The target is Fdx4, a ferredoxin-like protein from Desulfobacterales, and the binder is a nanobody (VHH) of 119 residues.

Target sequence, Fdx4: MSYTIKDECIGCEVCKRLCPVDAIYGEKETVQKIDDALCIDCGACGKICPKGAIYDNFGVQCEIVKRSKWDRPRFNLSQCTACLSCVEICPVQCILIPDIETVEKDRLYPYLDDNKICIGCGFCELKCPVEAITMIS

Starting nanobody, numbered sequentially along the chain shown: QVQLVESGGGLVQAGGSLRLSCAASGYSIRYLNMGWYRQAPGKERELVAGIRARGGETYYADSVKGRFTISRDNAKNTVYLQMNSLKPEDTAVYYCAAVRIFRPSEMYWGQGTQVTVSS

Every statement about binding below rests on a computed prediction of the interface, and the structures are likewise modelled; nothing here was measured.

The first variant carried the single mutation R54->S in CDR2 of the starting design. R54 formed salt bridges with the target's D71 and E125, its side chain hydrogen-bonded to the backbone of C121, and it packed against C121 and G122. With R54->S in place, the binder was predicted to bind the target much worse, and the starting design remained the running best. The model gave no dependable placement for S54, so no new contacts can be described. A likely reason is that serine, short and uncharged, cannot replace a salt bridge to an acidic residue.

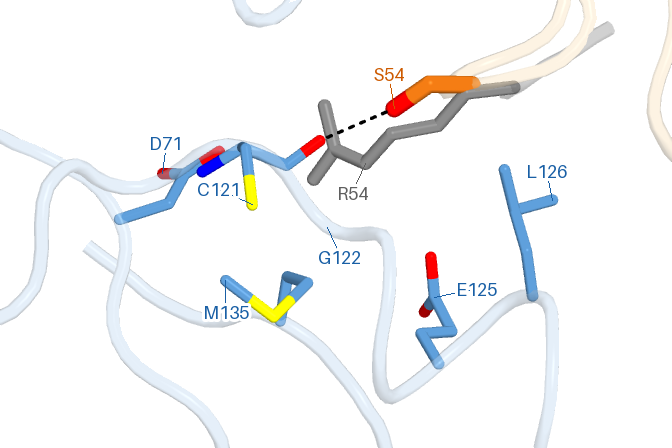
Close-up of R54->S, with the old side chain in gray, the new one in orange and the target's residues in blue, including D71, C121, G122 and E125. Throughout, dashed lines are the polar contacts of just the one model drawn; the discussion ignores those that don't recur across predictions.

In CDR1, Y31->K replaced a tyrosine that packed on the target's L126 and K127. The mutation was predicted to push binding sharply downward, and the running best was unchanged. The position of K31 could not be modelled with confidence. The loss may reflect the introduction of a positive charge beside the target's own K127, where an uncharged, largely hydrophobic side chain had been.

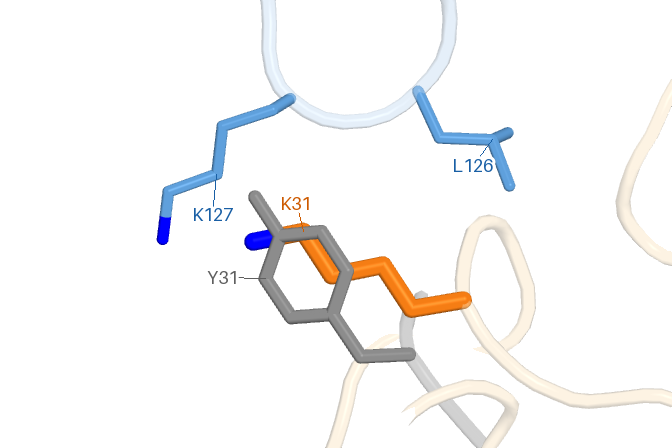
Close-up of Y31->K with the target's L126 and K127.

S105->V altered CDR3. S105 was bound to the target's C39 twice, through a backbone-to-backbone hydrogen bond and through a side-chain hydrogen bond to the C39 backbone. Placed in the running best, the mutation appeared, by prediction, unfavorable to binding, and it was not carried forward. V105 packed on the target's I40 instead, both hydrogen bonds to C39 were gone, and the neighboring P104 no longer packed on L38. Valine has no side-chain group able to hydrogen-bond, and its new hydrophobic contact probably did not compensate.

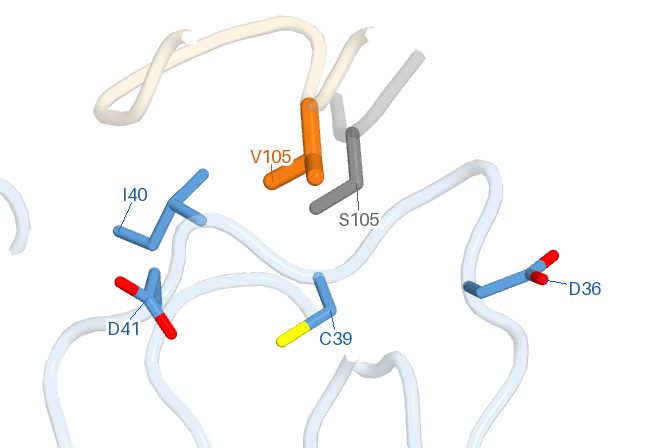
Close-up of S105->V with the target's D36, C39, I40 and D41.

E57->Y, in CDR2, changed a residue that made only slight contact with the target's F58. Predicted binding went up with this mutation, and the variant became the running best. Y57 packed on F58. Nearby, R54 gained side-chain hydrogen bonds to the backbones of D41 and C42 and packed on C42, while losing its salt bridge with D71; Y37 no longer packed on M1, nor R52 on D56. The simplest inference is that an aromatic ring suits the aromatic F58 better than a charged carboxylate does.

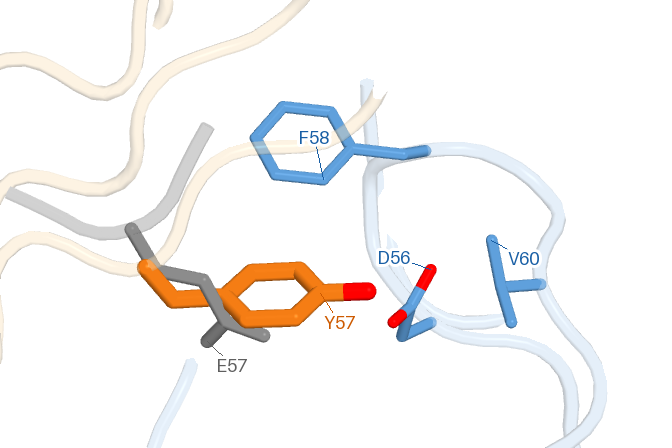
Close-up of E57->Y with the target's D56, F58 and V60.

The variant R30->Y/Y31->R/G50->L/F102->N combined mutations in all three CDRs. R30 hydrogen-bonded through its side chain to the backbone of the target's L126 and packed on that residue; Y31 packed on L126 and K127; G50 lay at the edge of F58; and F102, in CDR3, packed on I40, I89 and F123. This variant was predicted to bind the target far less well, so the running best stood. None of the four new side chains was placed reliably. Polar asparagine seems a poor match for the hydrophobic surroundings of F102, but the combination does not show which mutation did the harm.

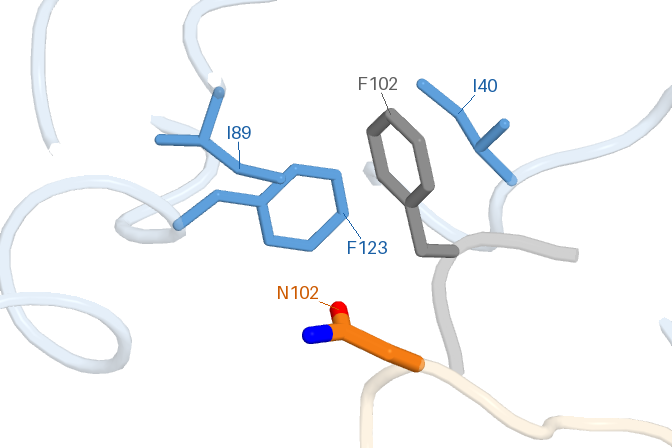
Close-up of F102->N with the target's I40, I89 and F123.

G35->R/A53->S/Y59->F/R103->Y was likewise a four-mutation variant. G35 in CDR1 and A53 in CDR2 only grazed the target, at M1 and L126 respectively; Y59 in CDR2 packed on F58 and V60; and R103 in CDR3 had no steady contact. According to the prediction, the variant bound the target much worse than the running best, which was kept. No trustworthy arrangement of the new residues emerged. Exchanging glycine for large, charged arginine is the most drastic change in size, and may have crowded the interface, but its share of the loss was not isolated.

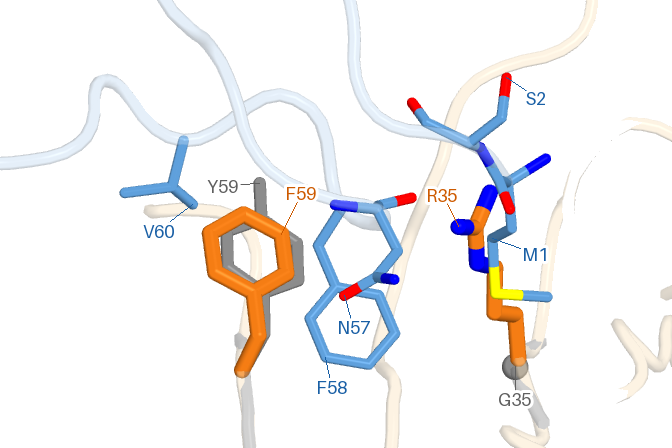
Close-up of Y59->F and G35->R, laid onto the earlier design's pose, with the target's M1, N57, F58 and V60.

R30->K was tested alone in CDR1. R30 packed on the target's L126 and hydrogen-bonded through its side chain to that residue's backbone. With lysine in place, the binder was predicted to bind the target better, and this variant became the running best. K30 kept both contacts, and S105 gained a backbone-to-backbone hydrogen bond with D36. The retained positive charge is consistent with the mutation being tolerated, but the contacts do not clearly explain why it was an improvement.

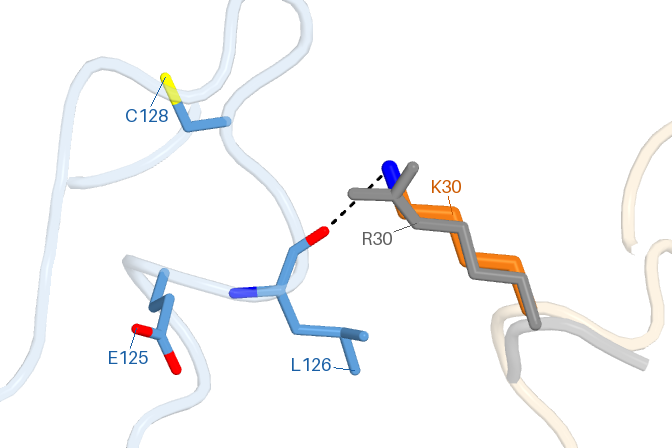
Close-up of R30->K with the target's E125, L126 and C128.

R54->Q/A97->I/A98->Y/P104->M brought together one CDR2 mutation and three in CDR3. By this point R54 formed a salt bridge with the target's D41, hydrogen-bonded through its side chain to Y3 and to the backbones of D41 and C42, and packed on C42 and F123. A97 and A98 merely brushed M1, and P104 packed on C39. The combination was predicted to drive binding steeply downward and was set aside. The model did not settle on a credible position for any of the replacements. Glutamine is polar but neutral and cannot form the salt bridge made by arginine, which may have contributed; the other three mutations cannot be excluded.

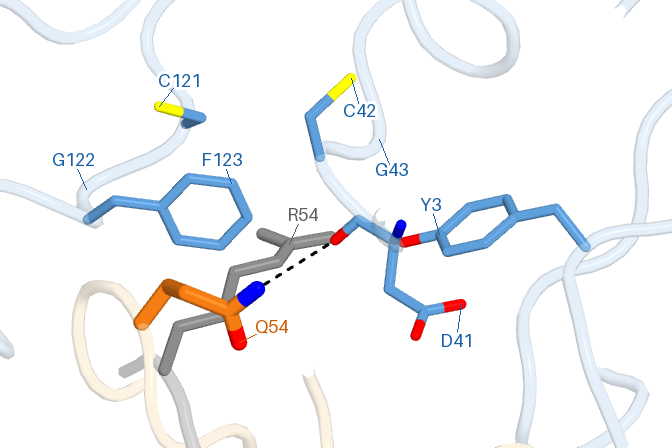
Close-up of R54->Q with the target's Y3, D41, C42, G122 and F123.

N33->E changed a CDR1 residue that hydrogen-bonded to the target's D41. In the running best, this mutation looked strongly unfavorable to binding, again by prediction, and it was not retained. E33 turned to N57, with a hydrogen bond, and packed on F58. F102 gained packing on L126 and K127, but K30 lost its hydrogen bond to the L126 backbone, and R54 lost its hydrogen bond to Y3 and its packing on C42. A probable cause is repulsion between the new negative charge and the acidic D41.

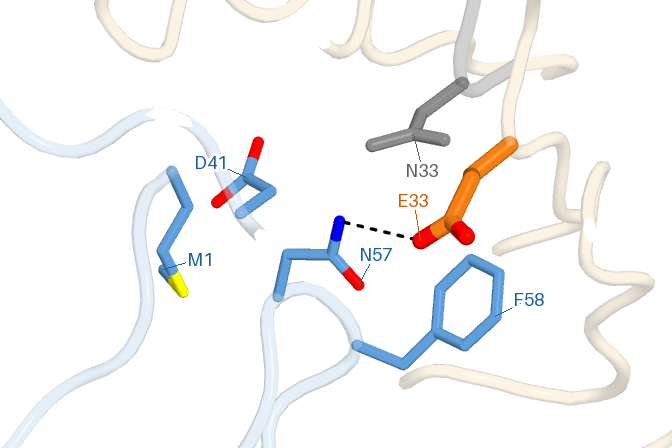
Close-up of N33->E with the target's M1, D41, N57 and F58.

G55->P/G56->R/I101->V/R103->N paired two CDR2 mutations with two in CDR3. I101 packed on the target's F123, whereas G55, G56 and R103 had no steady contact. Predicted binding rose with this combination, which became the running best. P55 packed on C42, R56 formed a salt bridge with E125, and V101 packed on both F123 and L126; N103 still touched nothing consistently. The pose also shifted: N33 exchanged its hydrogen bond with D41 for packing on F58, and Y37 packed on F58 and hydrogen-bonded through its side chain to the F58 backbone. K30 lost its hydrogen bond to the L126 backbone, and Y31 its packing on K127. The new pairing of opposite charges at R56 and E125 is a plausible contributor, though the gain belongs to the group.

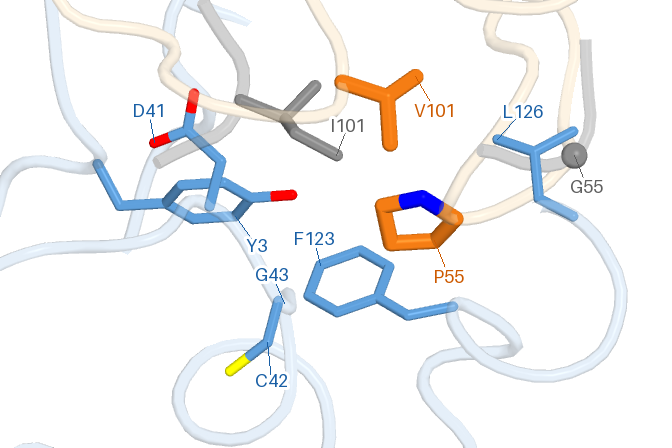
Close-up of I101->V and G55->P with the target's D41, C42, F123 and L126.

N33->S returned to CDR1, where N33 now packed on the target's F58. The variant was predicted to bind the target less well, and the running best was retained. S33 still packed on F58, while R52 gained packing on Y3 and V99 on N57. These contacts do not account for the loss; serine's smaller size may simply leave F58 less well covered.

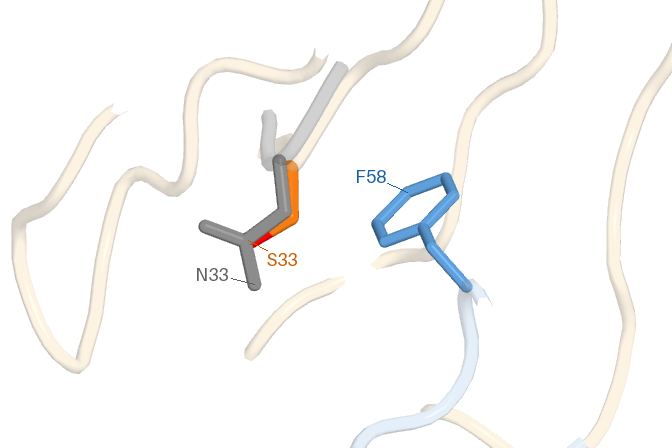
Close-up of N33->S with the target's F58.

K30->R/G35->W/R56->N/P104->L covered all three CDRs. K30 packed on the target's L126, G35 skimmed F58, R56 held its salt bridge with E125, and P104 packed on I40 and D41. According to the prediction, this variant was far inferior to the running best, which stayed in place. Several contacts had actually been added: R30 packed on L126 and hydrogen-bonded through its side chain to the backbones of L126 and C128, W35 packed on N57 and F58, and L104 reached S2, C39, I40 and D41. The pose had shifted, however. N33 regained its hydrogen bond to D41 but left F58, R52 packed on F58, R54 formed a salt bridge with D71, and Y37 lost both its contacts with F58. N56 made no steady contact; being neutral, it cannot replace the salt bridge to E125, which may be part of the explanation.

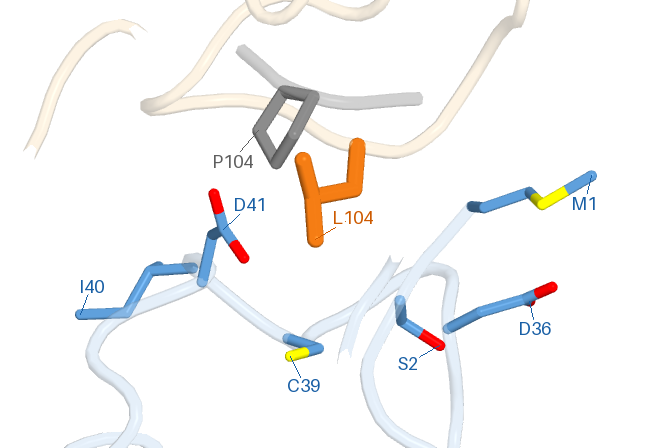
Close-up of P104->L with the target's S2, C39, I40 and D41.

N33->H/Y59->L/F102->P/M107->I altered four residues in contact with the target. N33 packed on F58, Y59 on V60, F102 on I89, F123, L126 and K127, and M107, in CDR3, on M1 and F58. With these mutations in place, the binder was predicted to bind much worse, and they were not carried forward. The new side chains had no well-defined modelled positions. Proline lacks the broad aromatic ring with which F102 covered four target residues, a possible but unisolated cause.

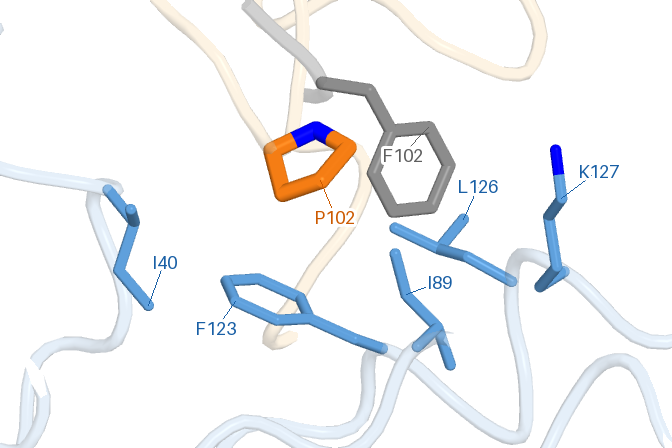
Close-up of F102->P with the target's I89, F123, L126 and K127.

K30->R/Y59->F/F102->V/P104->D began from the same contacts: K30 on the target's L126, Y59 on V60, F102 on I89, F123, L126 and K127, and P104 on I40 and D41. The predicted effect was a steep fall in binding, leaving the running best unchanged. F59 kept its packing on V60, but V102 reached only I89 and F123, R30 made marginal contact with L126 and E131, and D104 scarcely met D41. P55 also lost its packing on C42. The smaller valine and the like charges of D104 and D41 may both have contributed, but the variant does not separate them.

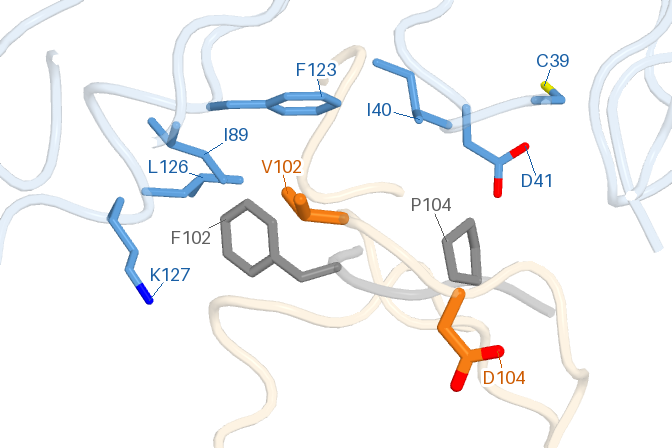
Close-up of F102->V and P104->D with the target's I40, D41, I89, F123, L126 and K127.

R54->G/P55->L/Y57->S/S105->L changed three CDR2 residues and one in CDR3. R54 formed a salt bridge with the target's E125, hydrogen-bonded through its side chain to the G122 backbone, and packed on G122, F123 and L126. P55 packed on C42, Y57 hydrogen-bonded to D56, and S105 shared a backbone-to-backbone hydrogen bond with M1. Placed in the running best, the set was predicted to be highly unfavorable to binding, and it was rejected. No contacts could be assigned with confidence to the new residues. Glycine has no side chain with which to replace any of the R54 interactions, although the other mutations may also have mattered.

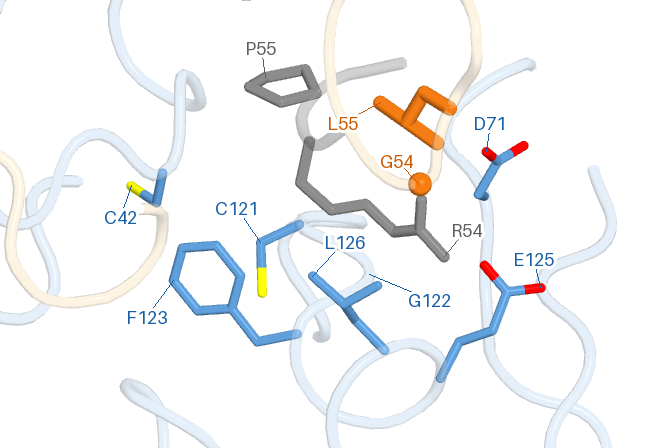
Close-up of R54->G and P55->L, laid onto the earlier design's pose, with the target's C42, G122, F123, E125 and L126.

Y31->L changed the CDR1 tyrosine that packed on the target's L126. Predicted binding stayed about where it was, and the mutation was not adopted. L31 also packed on L126, although K30 no longer did; Y37 lost its hydrogen bond to the F58 backbone, and P104 its packing on I40. One hydrophobic surface probably substituted for another at L126.

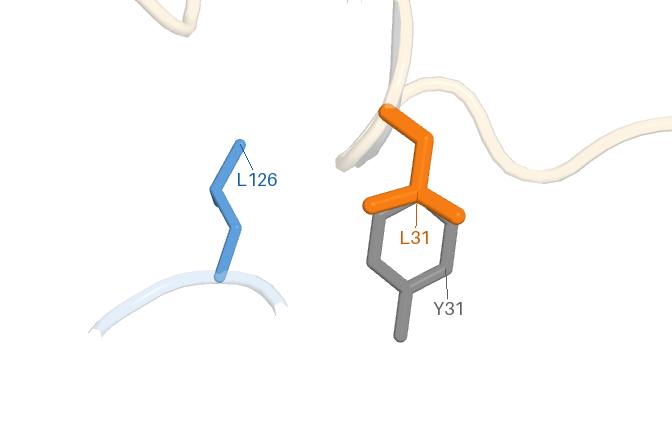
Close-up of Y31->L with the target's L126.

The overall best design was therefore the one that combined E57->Y, R30->K and G55->P/G56->R/I101->V/R103->N. It was predicted to bind far better than the starting nanobody.

Final nanobody: QVQLVESGGGLVQAGGSLRLSCAASGYSIKYLNMGWYRQAPGKERELVAGIRARPRYTYYADSVKGRFTISRDNAKNTVYLQMNSLKPEDTAVYYCAAVRVFNPSEMYWGQGTQVTVSS

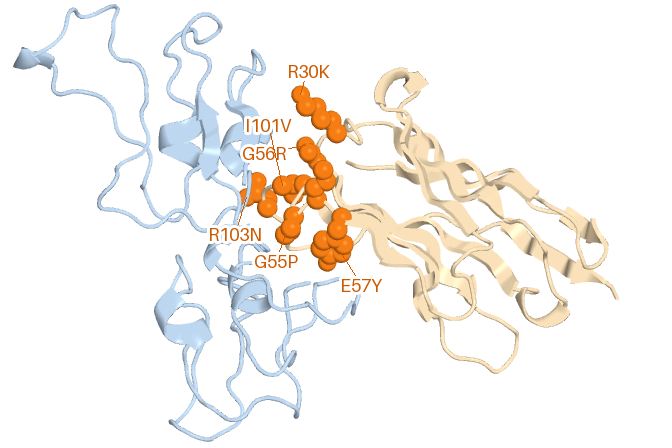
The whole final complex, with the target in pale blue, the binder in pale orange, and the side chains that differ from the start shown as orange spheres.

Taken together, the predictions favor a binder that answers this target's mixture of acidic and hydrophobic surface. Position 54 calls for arginine, which reached E125 and the neighboring loop; serine alone was strongly disfavored, and glutamine and glycine appeared only in failing combinations. Position 30 favors a basic side chain beside L126, with lysine preferred to arginine in the one direct comparison. Position 31 needs an uncharged side chain with hydrophobic surface, since tyrosine and leucine were nearly equivalent and lysine was much worse. Asparagine is the best residue tested at position 33: serine was worse and glutamate much worse.

An aromatic residue at position 57 suits F58 and D56, and phenylalanine at position 102 appears to suit the hydrophobic patch around I89, F123 and L126, although its replacements were tested only in combinations. At position 105, serine is preferred to valine. P55, R56 and V101 are favored as a group with N103, with R56 offering a second positive charge to E125. The predictions advise against adding acidic side chains near D41, removing positive charge near E125, or placing a positive charge at position 31. More tentatively, they also caution against large residues at position 35 and substitutions for P104, since these failed only alongside other mutations.